# Tuning an antibody Fv against a ubiquitin-like domain

The starting design is an antibody Fv that sits against the strands and neighboring loops of a ubiquitin-like domain-containing protein from Bilateria.

Target: QINLKLILVSGKTKEFLFYPSDCVGVITQHVYENWPSGWSDEVLPPRNILRLIYQGRFLHGNVTLGALHLHPGSTTVMHLVMREQLPEPNYQGLV

Starting Fv: VH: QVQLVQSGAEVKKPGSSVKVSCKASGYDITKNAVHWVRQAPGQGLEWIGYINPRKDKTEYNQKFKDKATITADESTNTAYMELSSLRSEDTAVYYCARLPYDKEYWGQGTLVTVSS VL: DIQMTQSPSTLSASVGDRVTITCSASSSVDVEHWYQQKPGKAPKLLIYTVFLTSSGVPARFSGSGSGTEFTLTISSLQPDDFATYYCHQSRDGIMTFGQGTKVEVK

In silico complex, binder last:
């Protein structure tokens, strides 16, 4: 399994375990549905607009962790933000 | 539409206290933390602290722990900051803000002047 | 507490100039933001999470950096950009602002 450390805009963090076959869309939905108790001060919007950022780029929902070549046994840091729209594919800031 | 409206300017004597209000409209104040930031004349921004009204949780910058008291009233949708034992160094504009950064909102600021 | 130190404190520039402001943290931070403030007004968020532009912010503003060093760049300065800029970090809800950089007309 891949260990992800997610960082909010507030600087709060939480670690999650996912499989290499998990895509970003599944990951953000899991986090949305299982919002950590330590993040209870963070208000979720009424619909899921969570986005993942890795190495300064937004990740498209169909990207898998395996496609990013992440290593089990190390922690990968990603930012988790709330944003209604992603940039267009192959445009600056989208993978 | 979210708006934070603060109480008006205050002129206070050293040793007294002041309570600044920050009324939210367009959202429920319990939905997000309310932060307080001050700016002395010609100076930069200083974070004072925040309150999460839903959890009745406050955190303070250590510098302001004995100076500021942050509270909220859910029934009036209003946050408050009280400054005690005022000194001339406390002369500043005080802002309330809702700071998750994608849709941040700031009050208009409240000037507190401390003079004899 | 993490200290944020901006450089320069004051910068004189002309319309069309490329402007660069730096912010150094006393220890490594993962989350850093930039604000613009004009006299008599509340600060306005420009850049959040190091490099993301806030809604309505022109493309000429960009942010970069990691660890302890962060940069705000204005690629071609416009008349509306003469203002004071602040960097800001958050860790576990605790916030620190830089001392500010005033960008003024040359």
């Amino acid at each position: 399994q891949i260990n992800l450390k997610l960082i909010l805009v507030s600087g709060k963090t939480k670690e999650f375990l996912f499989y290499p076959s998990d895509c970003v869309g599944v990951i953000t939905q899991h986090v949305y549905e299982n919002w950590p108790s330590g993040w209870s001060d963070e208000v979720l919007p009424p619909r899921n607009i969570l986005r993942l950022i890795y190495q300064g780029r937004f990740l498209h929902g169909n990207v898998t962790l395996g496609a990013l070549h992440l290593h089990p046994g190390s922690t990968t840091v990603m930012h988790l933000v709330m944003r209604e729209q992603l940039p267009e594919p192959n445009y600056q800031g989208l993978v | 539409q979210v708006q934070l409206v603060q109480s008006g300017a205050e002129v206070k004597k050293p040793g007294s206290s002041v309570k600044v209000s920050c009324k939210a409209s367009g959202y429920d104040i319990t939905k997000n933390a309310v932060h307080w930031v001050r700016q002395a004349p010609g100076q930069g921004l200083e974070w004072i602290g925040y309150i999460n009204p839903r959890k009745d949780k406050t955190e303070y910058n250590q510098k302001f722990k004995d100076k500021a008291t942050i509270t909220a009233d859910e029934s009036t949708n209003t946050a408050y900051m009280e400054l005690s034992s005022l000194r001339s160094e406390d002369t500043a504009v005080y802002y309330c803000a809702r700071l998750p950064y994608d849709k941040e909102y700031w009050g208009q600021g409240t000037l507190v002047t401390v003079s004899s | 507490d993490i200290q944020m130190t901006q450089s320069p404190s004051t910068l004189s520039a002309s319309v069309g100039d490329r402007v660069t402001i730096t912010c150094s943290a006393s220890s490594s931070v993962d989350v850093e933001h930039w604000y613009q403030q004009k006299p008599g007004k509340a600060p306005k968020l420009l850049i959040y999470t190091v490099f993301l532009t806030s809604s309505g912010v022109p493309a000429r503003f960009s942010g970069s950096g990691s660890g302890t060093e962060f940069t705000l760049t204005i690629s071609s300065l416009q008349p509306d950009d003469f203002a004071t800029y602040y960097c800001h970090q958050s860790r576990d809800g605790i916030m620190t602002f830089g001392q500010g950089t005033k960008v003024e007309v040359k």

Numbering runs sequentially along each chain, not by an antibody scheme. All structures and outcomes here are computed predictions, untested at the bench.

The light chain makes most of the contacts. Its V31, H33, Y48 and S90 gather around target V9, S10 and G11, while its D30, T49, F51 and L52 lie on the adjoining surface, including target I7, I53, F58, H79 and V81. Heavy-chain K31, N52 and R54 reach the target's acidic S40–V43 loop. Each candidate is compared with the parent, meaning the best design so far.

## 1. Light-chain V31I + S90D

Light-chain V31 rests against target V9 and G11, and light-chain S90 against target S10. When V31I + S90D is introduced, the predicted complex is weaker, so the parent stays.

The candidate has no reliable pose from which to read contacts. Extra bulk or a new charge beside this loop could be responsible, but the two mutations cannot be separated.

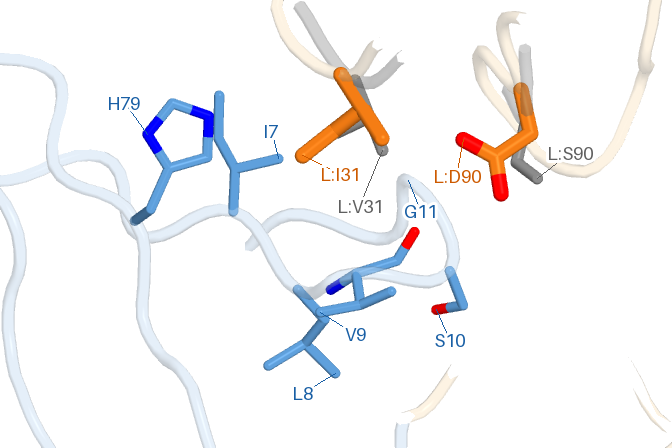
Light-chain V31I + S90D near target I7–G11 and H79, with old side chains in gray, new ones in orange and target residues in blue. Here and below, any dashes link polar atoms that lie close in one sampled model; the text goes by what most predictions agree on, which may be fewer bonds.

## 2. Light-chain V50I

Light-chain V50, in CDR-L2, has no consistent contact with the target. My guess from the modelling is that V50I strengthens binding, and it is carried forward.

The isoleucine just grazes target H79. Its extra carbon may fill a little space at the rim, though so faint a contact is a thin explanation.

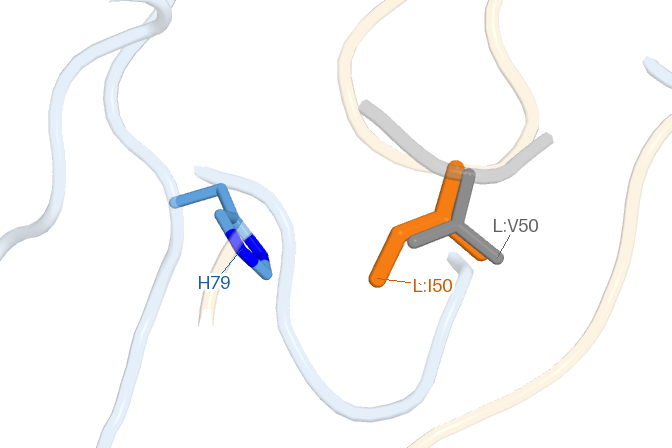
Light-chain V50I beside target H79.

## 3. Heavy-chain R54H

Heavy-chain R54, in CDR-H2, hydrogen bonds to the backbone of target S40. With R54H, predicted target engagement is comparable to the parent's, and arginine is retained.

The histidine makes no lasting contact, and the hydrogen bond from heavy-chain K55 to target S40 also disappears. These bonds apparently contribute little, perhaps because water can replace them.

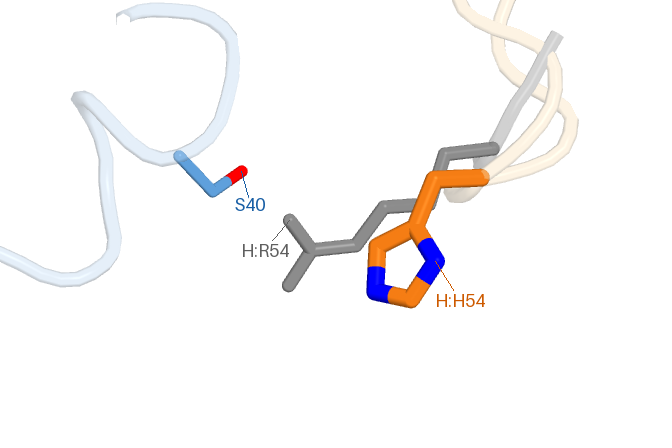
Heavy-chain R54H with target S40.

## 4. Light-chain G93N

Light-chain G93, in CDR-L3, does not regularly touch the target. Swapped into the parent, G93N boosts predicted binding and is kept.

Light-chain N93 and its neighbor D92 both gain backbone-to-backbone hydrogen bonds with target S10, and D92 forms a salt bridge with target K12. Since asparagine binds through its main chain here, I suspect that replacing the flexible glycine settles the loop into a matching shape.

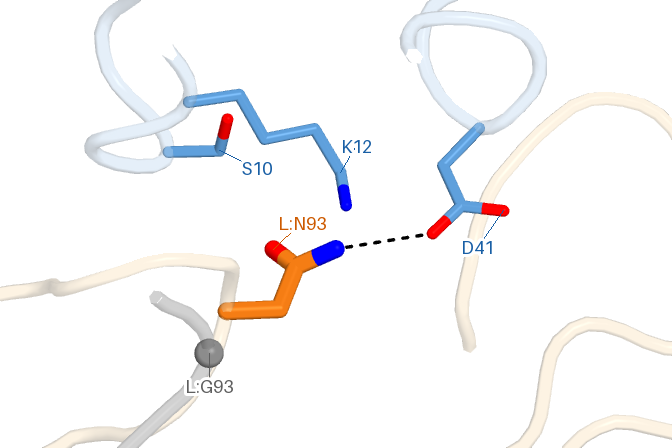
Light-chain G93N with target S10, K12 and D41.

## 5. Light-chain V31S

Light-chain V31, in CDR-L1, packs against target V9 in the current parent. V31S leaves the Fv a weaker predicted binder, so valine stays.

The serine hydrogen bonds to the backbone of target V9, while light-chain Y48 loses a hydrogen bond to target R83. The new polar contact seems a poor trade for nonpolar packing between valines.

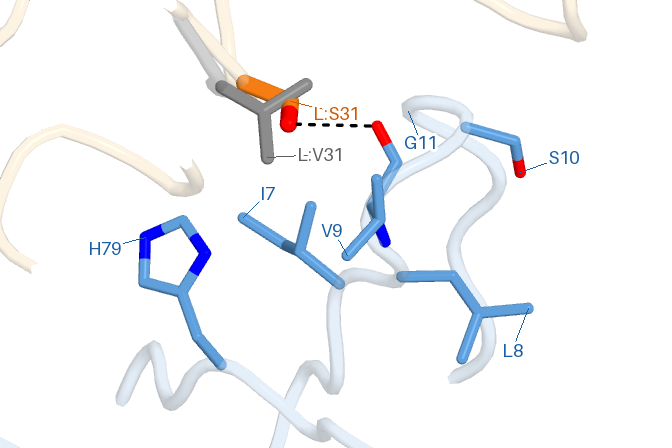
Light-chain V31S near target I7–G11 and H79.

## 6. Light-chain H33N

Light-chain H33 both packs against target V9 and hydrogen bonds to its backbone. For the H33N variant, binding probably deteriorates, going by the prediction, and the parent is unchanged.

Asparagine makes no stable contact, likely because it lacks the ring's reach and surface. Heavy-chain N52 also stops packing against target D41. Light-chain S90 gains a hydrogen bond to the target S10 backbone and light-chain D92 packs against target K12, but these evidently do not compensate.

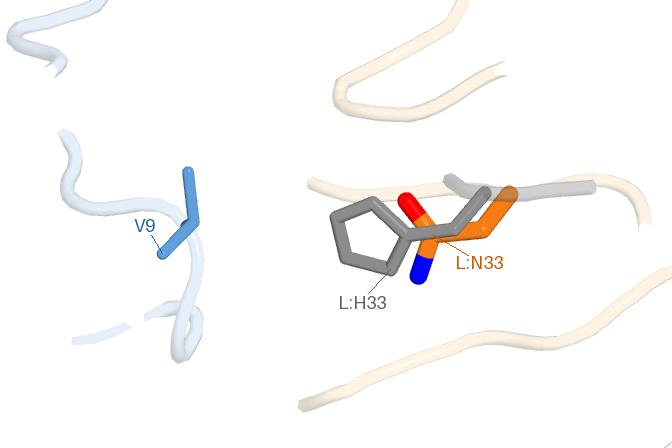
Light-chain H33N beside target V9.

## 7. Heavy-chain N32R

Heavy-chain N32, in CDR-H1, only brushes target D41 and V43. When N32R goes in, the modelled complex is about as tight as before, and the mutation is not adopted.

Arginine skims target V43 and M82 without forming a salt bridge. A positive charge near an acidic loop seems to achieve little unless it finds a partner.

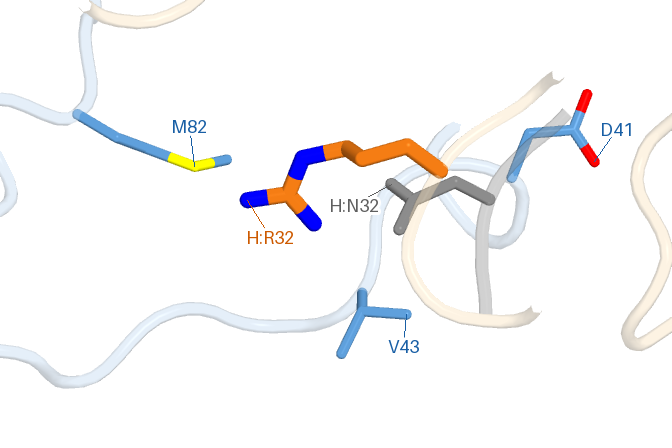
Heavy-chain N32R with target D41, V43 and M82.

## 8. Light-chain S90G

Light-chain S90, in CDR-L3, sits against target S10. I expect from the modelling that S90G weakens binding, so serine remains.

Glycine hardly reaches target S10 and G11, and the losses spread. Light-chain H33 loses its hydrogen bond to target V9, light-chain D92 its backbone bond to target S10, and heavy-chain N52 its packing on target D41. The small serine may help hold the surrounding contacts in register.

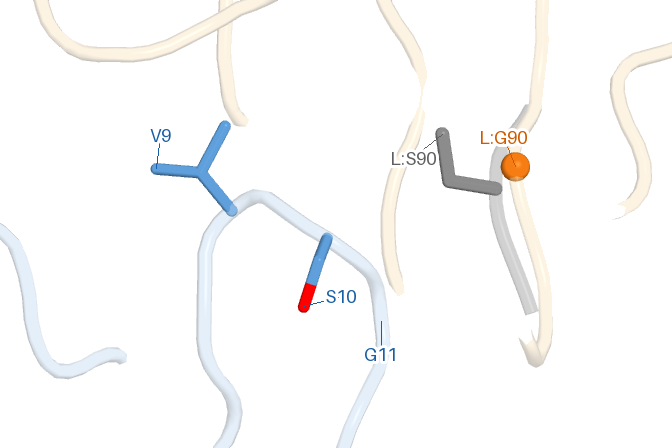
Light-chain S90G near target V9, S10 and G11.

## 9. Heavy-chain Y101Q

Heavy-chain Y101, in CDR-H3, makes only glancing contact with target V9. Predicted target engagement improves with Y101Q, which becomes part of the parent.

The glutamine just grazes target E42, so the contacts do not explain the gain. Possibly a slimmer, more flexible side chain is easier to accommodate than a ring that was barely engaged.

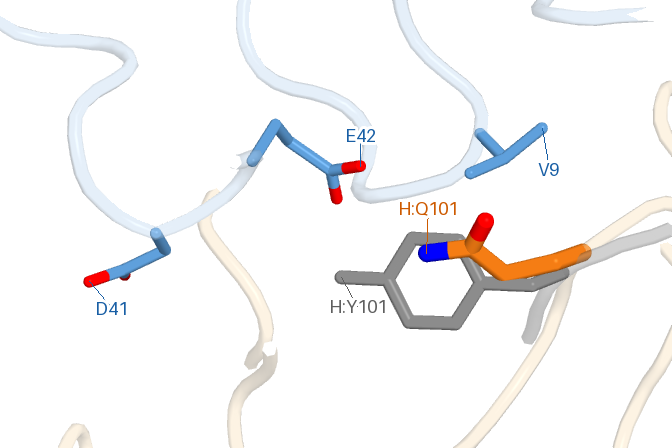
Heavy-chain Y101Q with target V9, D41 and E42.

## 10. Light-chain D30H

Light-chain D30 forms a salt bridge with target K5, packs against target I7 and hydrogen bonds through its own backbone to target H79. Placed in the parent, D30H impairs predicted binding and is dropped.

Histidine preserves the packing and the backbone bond but loses the salt bridge. That points to the negative charge as the useful feature of this side chain.

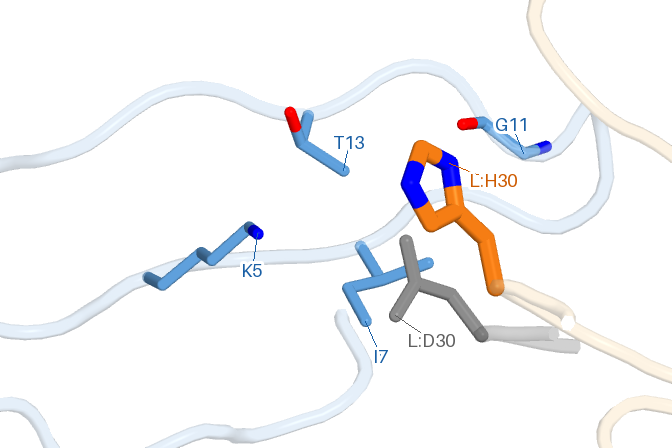
Light-chain D30H with target K5, I7, G11 and T13.

## 11. Heavy-chain Y50S

Heavy-chain Y50, in CDR-H2, hydrogen bonds to target D41. Y50S makes the Fv a weaker binder in the prediction, so tyrosine stays.

Serine has a hydroxyl too, but is presumably too short to reach and makes no consistent contact. Light-chain S90 and N93 also lose their contacts with target S10, suggesting that the ring supports the neighboring light-chain loop. Heavy-chain K57 is no longer close to the like-charged target K12, but any relief is insufficient.

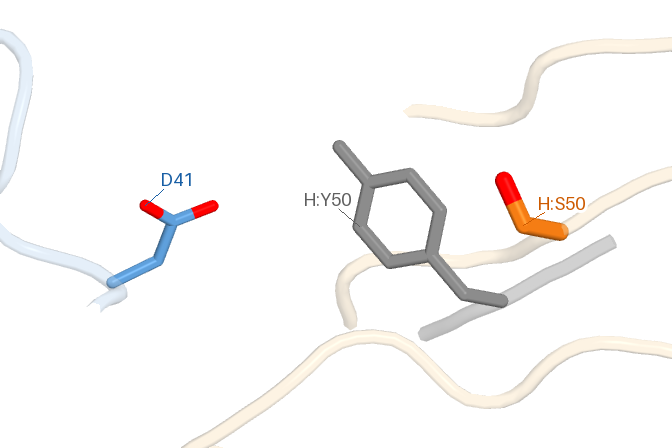
Heavy-chain Y50S with target D41.

## 12. Heavy-chain N52V

Heavy-chain N52 packs against target D41 and hydrogen bonds to it. For the N52V variant, the prediction is that binding probably improves, and it becomes the parent.

Valine keeps the packing without the hydrogen bond, while heavy-chain K55 now packs against target D41 and forms a salt bridge with it. A plausible reading is that the aspartate has exchanged a neutral partner for a better, charged one.

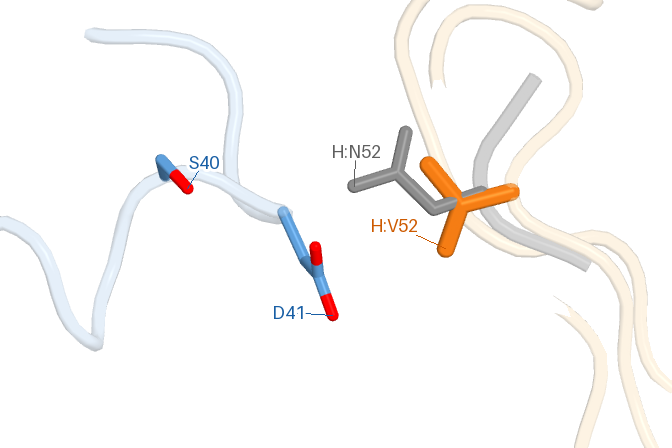
Heavy-chain N52V beside target S40 and D41.

## 13. Light-chain V31A

Light-chain V31 now packs against target V9 and H79. When V31A is introduced, the predicted complex is far weaker, and valine is retained.

Alanine only brushes target L8, V9 and G11. Together with V31S, this suggests that the site needs valine's branched, nonpolar bulk. The earlier isoleucine came with a second mutation, so the upper size limit is unsettled.

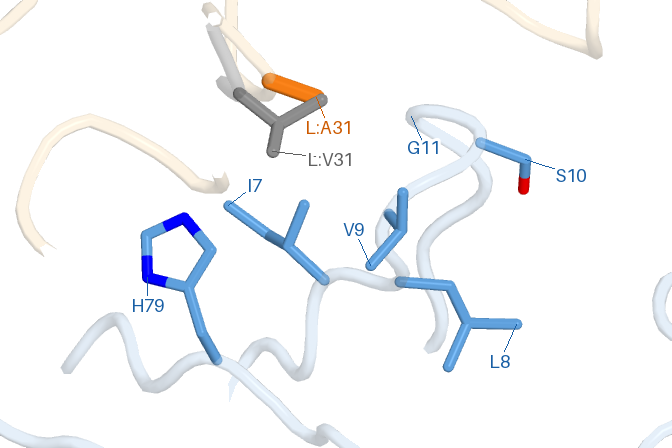
Light-chain V31A near target I7–G11 and H79.

## 14. Heavy-chain N32Y + P100Y

Heavy-chain N32 lightly touches target D41 and E42, and heavy-chain P100, in CDR-H3, grazes target V9. My guess from the modelling is that N32Y + P100Y strengthens binding, and both are carried forward.

Heavy-chain Y32 packs against target V43. Heavy-chain Y100 lies against target E42, V43 and M82 and hydrogen bonds to the V43 backbone. New hydrogen bonds also link heavy-chain Q101 to the target M82 backbone and light-chain S90 to the target S10 backbone, and light-chain Y48 gains packing on target V9.

In exchange, heavy-chain V52 and L99 stop packing against target D41 and S10, respectively, while heavy-chain K57 moves away from target K12. The rings likely cover nonpolar surface that was underused, but neither mutation can be credited alone.

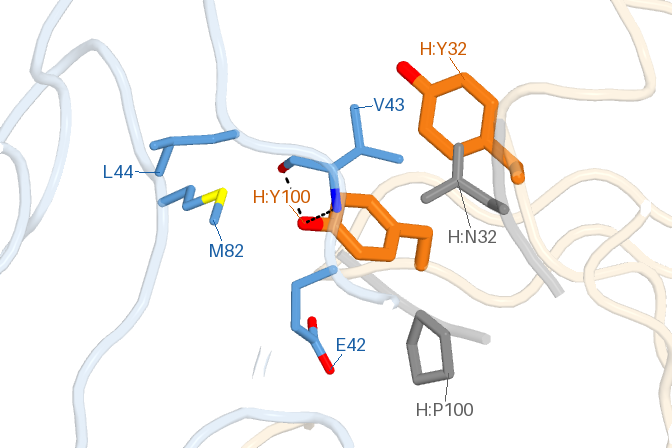
Heavy-chain N32Y + P100Y with target E42, V43, L44 and M82, with the old binder laid onto the new pose.

## 15. Heavy-chain K103Y

Heavy-chain K103, in CDR-H3, has no persistent target contact. K103Y reduces predicted target engagement relative to the parent, so lysine stays.

The tyrosine finds no contact either. Heavy-chain K55 loses its packing on target S40, light-chain D92 loses its packing on target K12, and heavy-chain K57 again approaches that like-charged lysine. The effect looks indirect, perhaps through loop shape or overall charge.

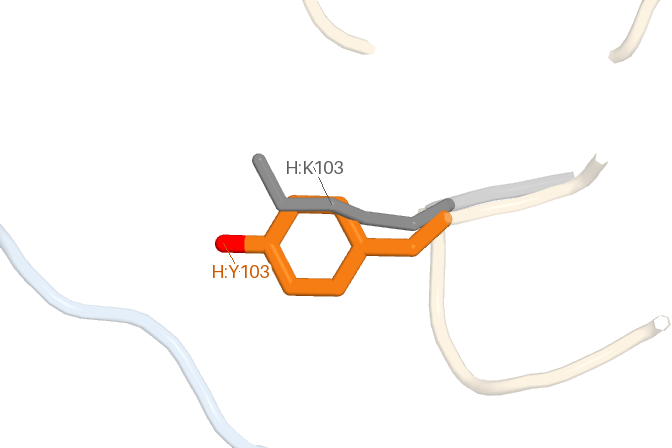
Heavy-chain K103Y, with no target residue close enough to be drawn.

## The best design and what the target wants

The best design is candidate 14, carrying light-chain V50I + G93N and heavy-chain N32Y + N52V + P100Y + Y101Q. It is predicted to bind far better than the starting Fv, with a confidently modelled interface.

Final Fv: VH: QVQLVQSGAEVKKPGSSVKVSCKASGYDITKYAVHWVRQAPGQGLEWIGYIVPRKDKTEYNQKFKDKATITADESTNTAYMELSSLRSEDTAVYYCARLYQDKEYWGQGTLVTVSS VL: DIQMTQSPSTLSASVGDRVTITCSASSSVDVEHWYQQKPGKAPKLLIYTIFLTSSGVPARFSGSGSGTEFTLTISSLQPDDFATYYCHQSRDNIMTFGQGTKVEVK

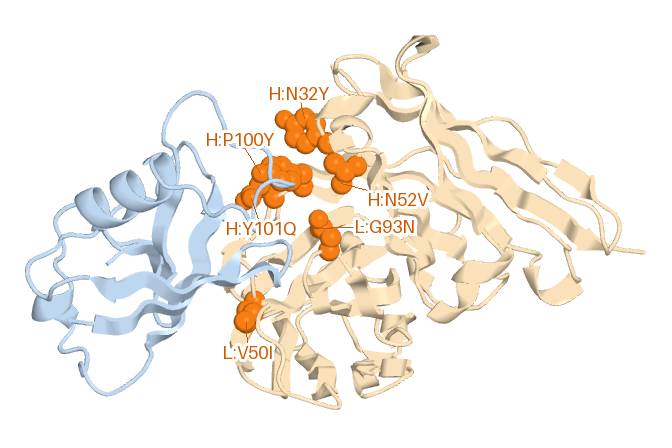
The final complex, with the target in pale blue, the binder in pale orange and side chains that differ from the start as orange spheres.

The predictions favor a close grip on target V9 and S10. On the light chain, that means valine's nonpolar bulk at 31, histidine's ring and hydrogen bond at 33, serine at 90, and asparagine rather than glycine at 93. Light-chain I50 is favored at the rim, while light-chain L52 covers target I53, F58 and V81, although it was never varied.

They also favor paired charges: light-chain D30 with target K5, light-chain D92 with target K12, and heavy-chain K55 and K57 with target D41. Nearby, the heavy chain does better with tyrosine than serine at 50, and with valine than asparagine at 52. Around target V43 and M82, the preferred heavy-chain combination is tyrosines at 32 and 100 with glutamine at 101.

The changes to avoid, according to these predictions, are shrinking the side chains around target V9 and S10, removing the acid opposite target K5, and replacing heavy-chain K103 with an aromatic ring that has no target surface to cover.